Client: My target is a bacterial cupin type-1 domain-containing protein: MGSTRSTYNAVLFALSLAPAVSALSMPAQAGEPDRLFFKDDGRIPNSTFPVLVYRAVPLEGKDNAAAFEKLFAANDWPPQWRAGIFDYHHYHSTAHEVLGVASGHARIILGGESGQELTVEAGDVLVLPAGTGHCRIEESDDFVVVGAYPRGQEDYDIQRANASTHDASVTRIAQVPMPEADPVTGKDGVLLKAWRIQQ

My starting design is an 81-residue minibinder: MKKLNIEVEVPKSVPKRKRRAFKREQRRLNEQASEDMSPDEIRYEAEHLVAKFIYGSEELKEELEEFKEEFMEQVEEQLED

Modelled complex:
């Protein structure tokens, strides 16, 4: 009679034991990402690190947005929003960013106005180092993206293509901490190899 | 240079840390809007700011959707001028 609260505690303990999340974080399910490099164009800083483009990431369940949120959170990139991509060129000078396309499709430009066009669709993931210009050209009506940032970088800025703010942004970009894990492939994933400067 | 002046109360049901972040980001947007942004750019960044603010609060969904509607209504009204 007075033990109904112990049942609730058991449920909380069982939730903490749902390490099925660790089974969901098994590596090697995503294919090798494309690595795209963009030079600083004087208005958009871009990065010396490549953008990583993962195509058709295998996701569990019927809800791609929830699956991306779980994946990014498990790799210590806490998700922050579900939205679209701005239709003007912008970048973040204080944070790295991962974008998981949960539904629909879009055409985007990476790396500034003279950068590279890509088509993205549900299942695709873009990993943008701080400074990477991005802009949506067109989108399907059902286009939805999950946005996430490395832990501690959730209070990111939004910068536009502007020569007068460029140099200050370059300074901030150089101070952005390296992530501890790839948002898709984890602690031993591609990001940690690709975002290392090898002189 | 004209600042946005949104008069919708930020819901106190949302944790204090999140409310402070929202107000900080709103101030940054207001400063940028007065300097060098088009109305469409302001609208997009305001929508993003709200999307980030209401994210993850499923138990407050109706209250936060009402806040979103009121906030964006004032943004649209002030962009008309």
């Amino acid at each position: 009679m007075g033990s109904t609260r112990s049942t609730y505690n058991a449920v909380l303990f069982a939730l903490s034991l749902a390490p099925a999340v660790s089974a969901l974080s098994m590596p090697a399910q995503a294919g090798e990402p494309d690595r795209l490099f963009f030079k600083d164009d004087g208005r958009i800083p871009n990065s010396t690190f490549p953008v990583l483009v993962y195509r058709a990431v295998p996701l569990e369940g019927k809800d791609n947005a929830a699956a991306f949120e779980k994946l990014f959170a498990a790799n210590d990139w806490p998700p922050q929003w579900r939205a679209g991509i701005f239709d003007y060129h912008h970048y973040h000078s204080t944070a790295h960013e991962v974008l998981g396309v949960a539904s629909g499709h879009a055409r985007i430009i990476l790396g500034g106005e003279s950068g590279q066009e890509l088509t993205v669709e549900a299942g695709d993931v873009l990993v943008l180092p701080a400074g990477t210009g991005h802009c949506r050209i067109e989108e399907s009506d059902d286009f939805v993206v999950v946005g996430a940032y490395p832990r501690g970088q959730e209070d990111y800025d939004i910068q536009r293509a502007n020569a007068s703010t460029h140099d200050a942004s370059v300074t901030r970009i150089a101070q952005v901490p390296m992530p501890e894990a790839d948002p898709v492939t984890g602690k031993d994933g591609v990001l940690l190899k690709a975002w290392r400067i090898q002189q | 240079m004209k600042k946005l002046n949104i008069e919708v109360e930020v819901p106190k049901s949302v944790p204090k840390r999140k409310r402070r972040a929202f107000k900080r980001e709103q101030r940054r947007l207001n400063e940028q809007a007065s300097e060098d942004m088009s109305p469409d750019e302001i609208r997009y960044e305001a929508e993003h700011l709200v999307a980030k603010f209401i994210y993850g609060s499923e138990e407050l969904k109706e209250e936060l959707e009402e806040f979103k509607e009121e906030f964006m209504e004032q943004v649209e009204e002030q962009l008309e001028d």

Where do they meet?

Consultant: Mostly on target strands and loops: Pro79 to Ala83, Phe86 to Tyr88, Glu154 to Arg160, and Asn162, plus the helical Glu69. The binder's second helix and the loop after it supply most contacts. All structures and outcomes here are model predictions, untested by experiment.

Client: Binder Arg28, in the first helix, has no steady contact; Glu41, in the second, lies against target Tyr88 and salt-bridges Arg160. Is Arg28Ile/Glu41Phe a neutral change for binding?

Consultant: No, it's predicted to be very detrimental. No reliable pose emerges. Losing the salt bridge may contribute, but the mutations can't be separated.

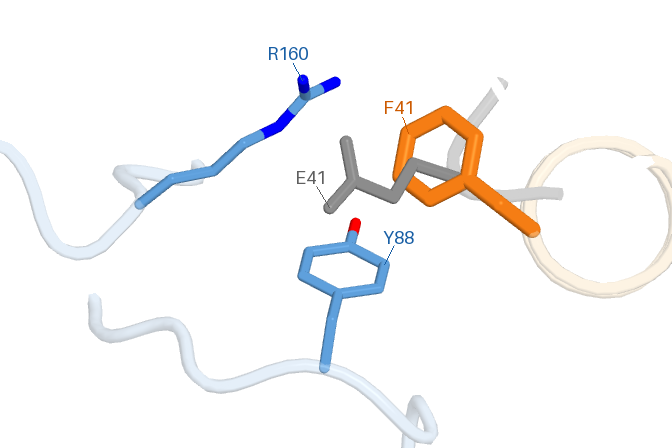
Glu41Phe beside target Tyr88 and Arg160, with the old side chain gray, the new one orange and target residues blue. These views use one predicted model apiece and draw its polar contacts as dashes; only those that persist from model to model count as bonds in the text.

Client: Binder Glu45 touches target Phe86, Tyr88 and Ile158, hydrogen-bonding to Tyr88. The binder's loop residue Tyr55 covers target Glu69 and Pro79 to Trp81, hydrogen-bonding to Glu69. How would you describe the impact of Glu45Ile/Tyr55Lys?

Consultant: Strongly negative, most likely. The model can't place this variant confidently, perhaps because two anchors change together.

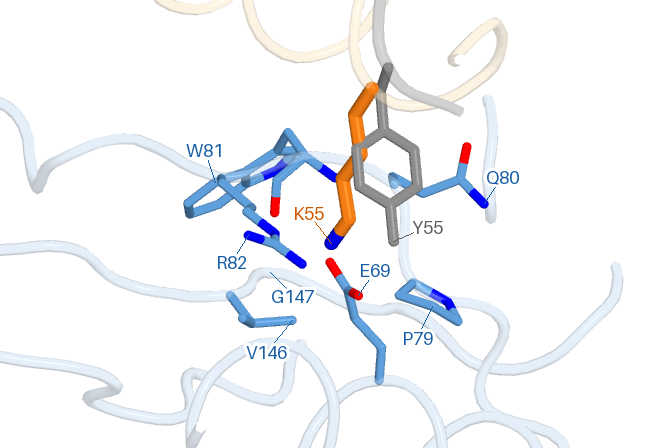
Tyr55Lys, overlaid on the earlier pose, near target Glu69, Pro79 and Trp81.

Client: Binder Arg24 salt-bridges target Asp155, as Glu41 does target Arg160. Give me a call on Arg24Ile/Glu41Lys: keep, cut, or indifferent?

Consultant: Cut; predicted binding worsens sharply, with no dependable pose. Both charge pairs are removed, and lysine may repel target Arg160.

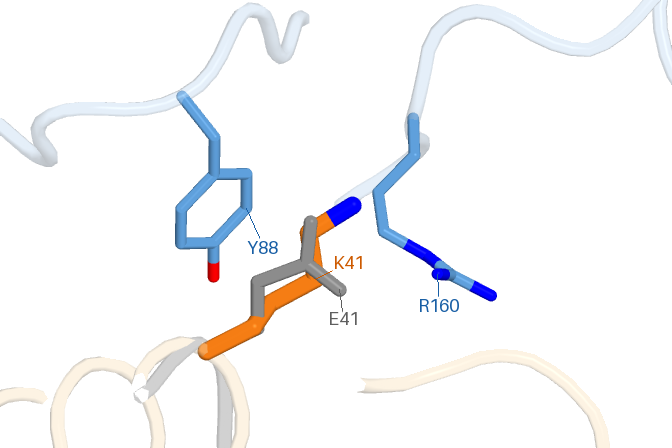
Glu41Lys, overlaid on the earlier pose, with target Tyr88 and Arg160.

Client: Binder Gln32 grazes target Ile158, while Tyr55 covers the patch around target Trp81. Is binding lower or higher after Gln32Arg/Tyr55Gln?

Consultant: Much lower, as modelled. Arg32 rests against target Ile158. Gln55 keeps target Trp81 and hydrogen-bonds to the Arg82 backbone, but leaves Glu69, Pro79 and Gln80; binder Tyr44 also stops packing against target Asp87. Glutamine probably can't replace a ring's broad face.

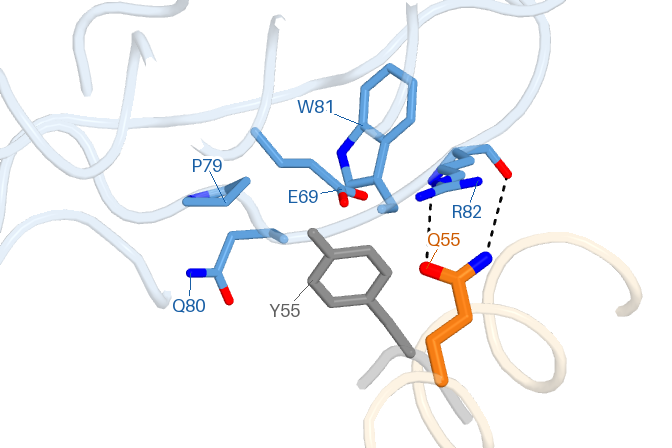
Tyr55Gln with target Glu69 and Pro79 to Arg82.

Client: Binder Glu25 sits near target Asp155, also negative, and Glu45 hydrogen-bonds to target Tyr88. Is Glu25Tyr/Glu45Lys neutral?

Consultant: No, it's computed to be highly detrimental, and the docking is uncertain. Reversing the charge at 45 may outweigh any repulsion relieved at 25.

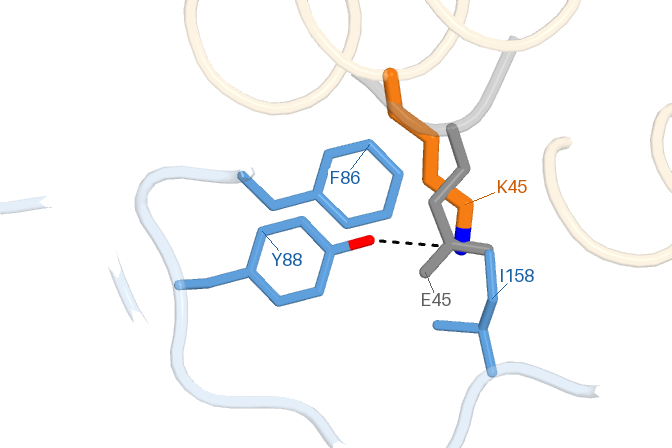
Glu45Lys with target Phe86, Tyr88 and Ile158.

Client: Binder Arg28 has no stable partner, while Tyr55 lies across target Pro79 to Trp81. What's the impact of Arg28Asn/Tyr55Leu?

Consultant: Very negative, most likely, with no convincing pose. Hydrophobicity alone may be insufficient at 55, though Asn28 could also be responsible.

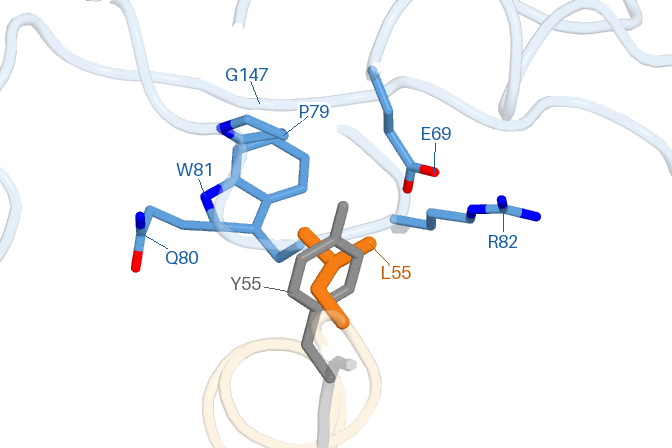
Tyr55Leu near target Glu69 and Pro79 to Arg82.

Client: The binder's loop residue Met37 brushes target Tyr88 and Arg160, both partners of binder Glu41. Met37Phe/Glu41Asp: keep, cut, or indifferent?

Consultant: Cut; modelled binding worsens. Phe37 leans on target Arg160, but Asp41 loses both partners and sits near the negative target Asp87. Binder Asp36 also loses its backbone hydrogen bond to target Arg160. Aspartate may be too short here.

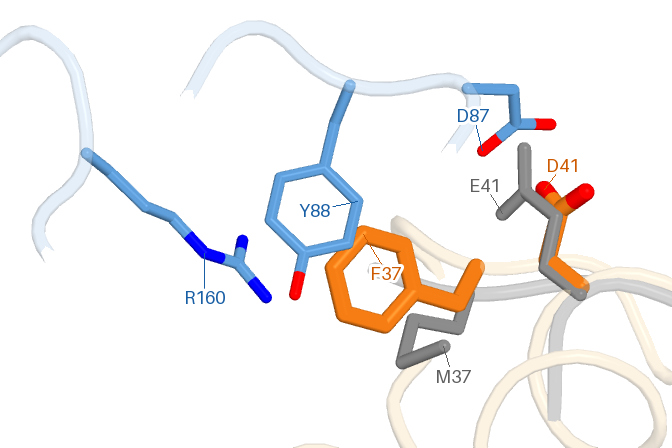
Glu41Asp/Met37Phe with target Asp87, Tyr88 and Arg160, the old binder overlaid on the new pose.

Client: Binder Ala51, in the second helix, skims target Trp81 to Ala83; Arg28 holds nothing steadily. Is binding lower or higher after Arg28Glu/Ala51Gly?

Consultant: Far lower, by prediction. Neither new residue makes lasting contact, binder Glu41 approaches target Asp87, and binder Asp36 loses that same backbone bond. Glycine may loosen the helix, and Glu28 may suit the acidic target loop poorly.

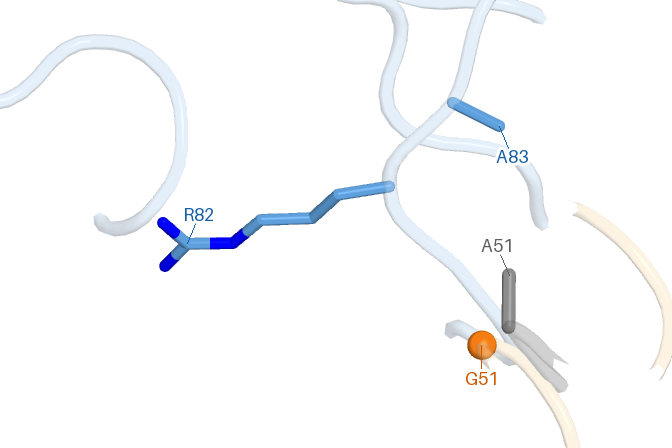
Ala51Gly beside target Arg82 and Ala83.

Client: Binder His48 nestles against target Trp81 and Phe86 and hydrogen-bonds to Tyr156. Binder Lys52 touches target Tyr156 and bonds to the Glu154 backbone. Is His48Lys/Lys52Met neutral?

Consultant: No, it's expected to be severely detrimental, so the start remains the best design so far. No trustworthy pose appears. Plausibly, lysine can't mimic histidine's ring among aromatics, and methionine's side chain can't donate the hydrogen bond.

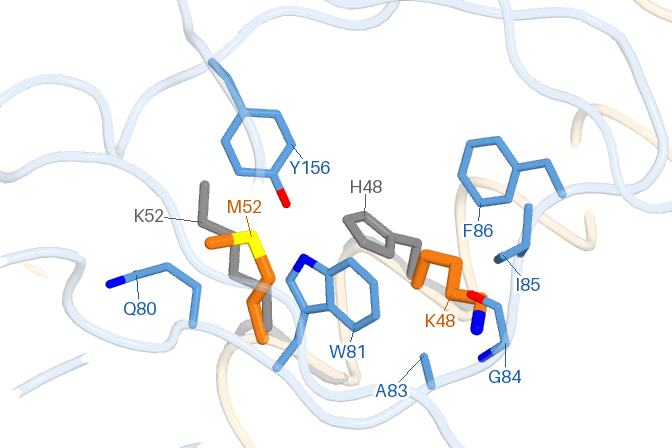
His48Lys/Lys52Met, overlaid on the earlier pose, near target Trp81, Phe86 and Tyr156.

Client: Binder Ala51 only skims the target, and Tyr55 hydrogen-bonds to target Glu69. How would you describe the impact of Ala51Lys/Tyr55Phe?

Consultant: Positive, most likely; this becomes the best design so far, and both mutations carry forward. Phe55 loses the hydrogen bond but keeps the packing and adds target Arg82. Lys51 grazes target Arg82 and Ala83, and binder Lys52 gains target Gln80. The ring seems to matter more than the hydroxyl, though neither mutation earns sole credit.

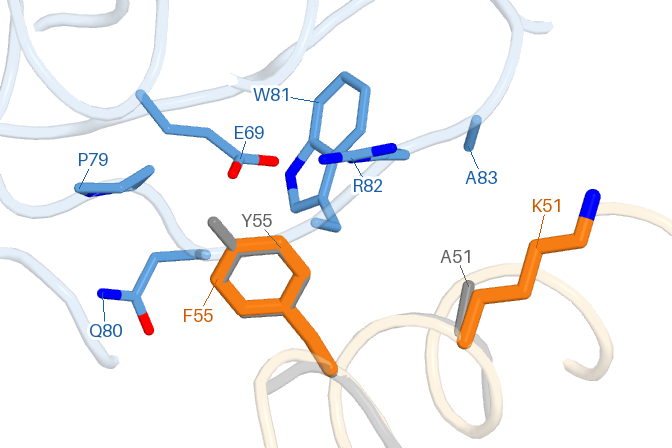
Tyr55Phe/Ala51Lys with target Glu69 and Pro79 to Ala83.

Client: Binder Ala21, in the first helix, and Ser57, in a loop, lack steady contacts. Your call on Ala21Ser/Ser57Leu?

Consultant: Cut; predicted binding worsens. Ser21 just reaches target Asp155, and Leu57 engages nothing. Binder Tyr44 loses its hydrogen bond to target Asp87 and packing with Tyr88, while binder Glu45 loses target Ile158. How the mutations cause this is unclear.

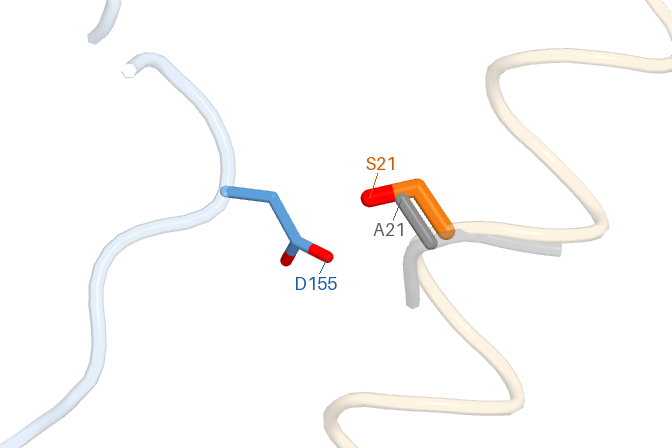
Ala21Ser with target Asp155.

Client: Binder Lys51 lightly touches target Arg82 and Ala83, and Phe55 covers the target's Trp81 patch. Is binding lower or higher after Lys51Trp/Phe55Met?

Consultant: Much lower in the model, which finds no settled pose. That fits a need for a ring at 55, although tryptophan's bulk at 51 could also interfere.

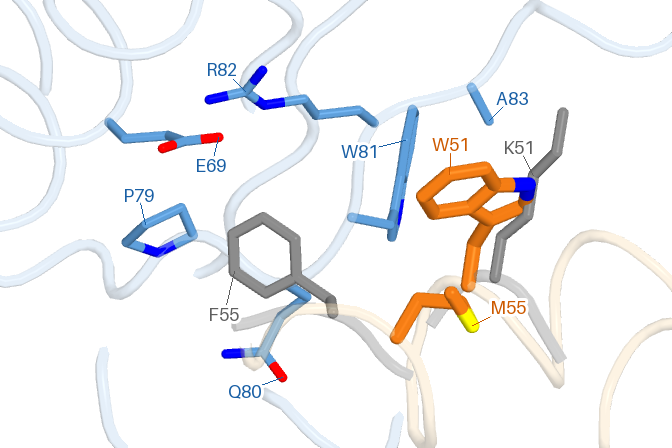
Phe55Met/Lys51Trp, overlaid on the earlier pose, with target Glu69 and Pro79 to Ala83.

Client: Binder Glu25 still neighbours target Asp155, and Ser57 has no regular partner. Is Glu25Ser/Ser57Leu neutral?

Consultant: Yes, about neutral by prediction, and it isn't adopted. Ser25 brushes target Asp155; Leu57 stays unengaged. Either the repulsion costs little or the mutations offset each other.

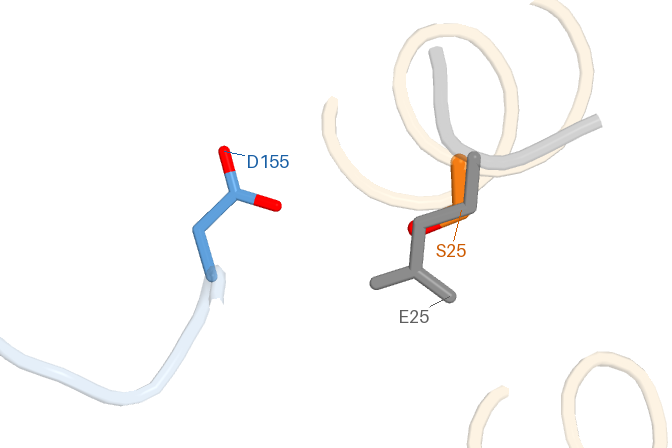
Glu25Ser with target Asp155.

Client: Binder Tyr44, in the second helix, rests on target Phe86, Asp87 and Tyr88, hydrogen-bonding to Asp87. Binder Ala21 makes no firm contact. What's the impact of Ala21Ser/Tyr44Asn?

Consultant: Positive, most likely, and both mutations join the best design so far. Asn44 keeps target Phe86 and Tyr88 but releases Asp87; Ser21 grazes target Asp155. A smaller residue may fit better at 44, but the contacts don't clearly explain the gain, and neither mutation is isolated.

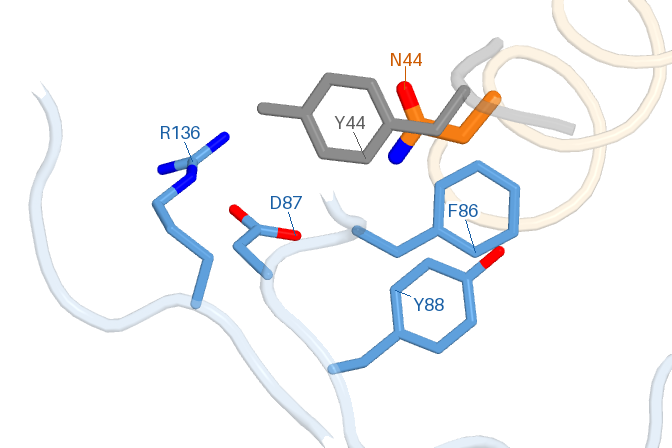
Tyr44Asn with target Phe86, Asp87, Tyr88 and Arg136.

Client: Binder Ile6, in a loop, and Lys61, in the third helix, have no consistent target contact. Ile6Leu/Lys61Glu: keep, cut, or indifferent?

Consultant: Cut; computed binding worsens. Neither replacement engages the target, so contacts offer no explanation.

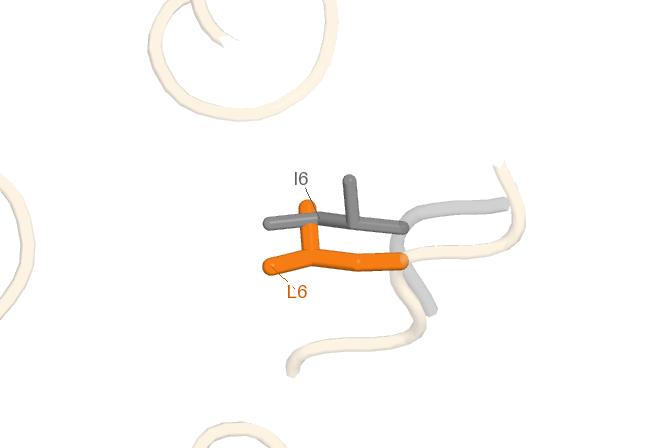
Ile6Leu, with no target residue close enough to draw.

Client: Binder Arg17, in the first helix, is unengaged like Lys61. Is binding lower or higher after Arg17Glu/Lys61Glu?

Consultant: Neither; it's predicted to be essentially the same, and the variant isn't kept. Neither glutamate finds a target partner. Since Lys61Glu is tolerated here, Ile6Leu may explain the previous decline.

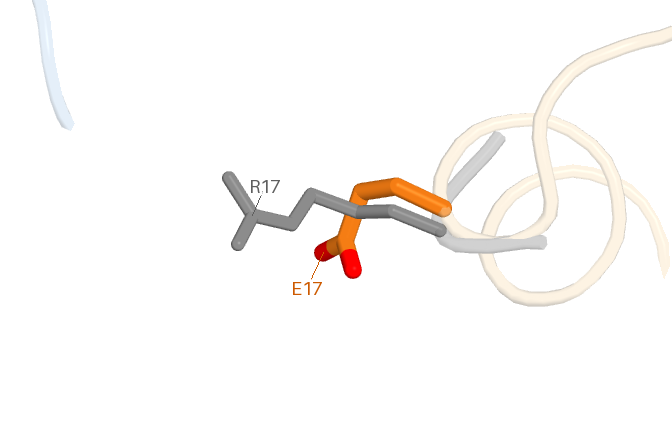
Arg17Glu, with no target residue within drawing range.

Client: Which design is best overall?

Consultant: Ala21Ser/Tyr44Asn/Ala51Lys/Tyr55Phe, predicted to be far better than the start, with a confidently modelled interface: MKKLNIEVEVPKSVPKRKRRSFKREQRRLNEQASEDMSPDEIRNEAEHLVKKFIFGSEELKEELEEFKEEFMEQVEEQLED

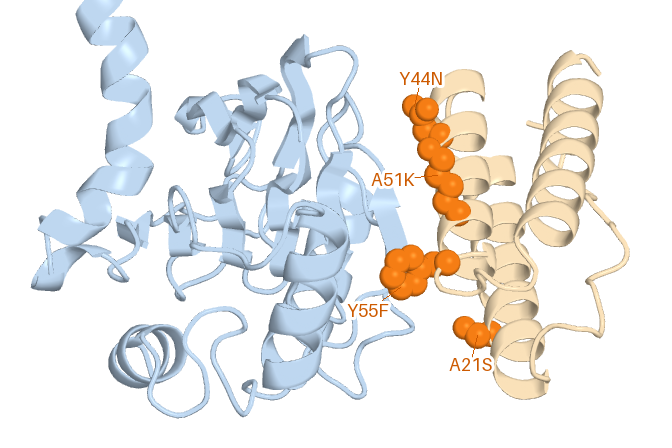
The final complex, with the target pale blue, the binder pale orange and side chains differing from the start as orange spheres.

Client: So what does this target want from a binder?

Consultant: The predictions favor a helix laid along its aromatic residues. Binder His48 offers a hydrogen-bonding ring to target Trp81, Phe86 and Tyr156, and the long Lys52 reaches target Gln80, Tyr156 and the Glu154 backbone. Glutamates at 41 and 45 lie against target Tyr88, with Glu45 now supplying the salt bridge to target Arg160. A compact asparagine suffices at 44. Just beyond the helix, position 55 favors an aromatic ring over target Glu69 and Pro79 to Arg82, with no hydroxyl needed. From the first helix, the positive Arg24 and Arg28 both pair with target Asp155 in the final model.

The predictions disfavor non-aromatic residues at 55, lysine at 41, 45 or 48, aspartate or phenylalanine at 41, glycine or tryptophan at 51, and replacing either arginine. Every variant pairs two mutations, so these single-position preferences remain inferences.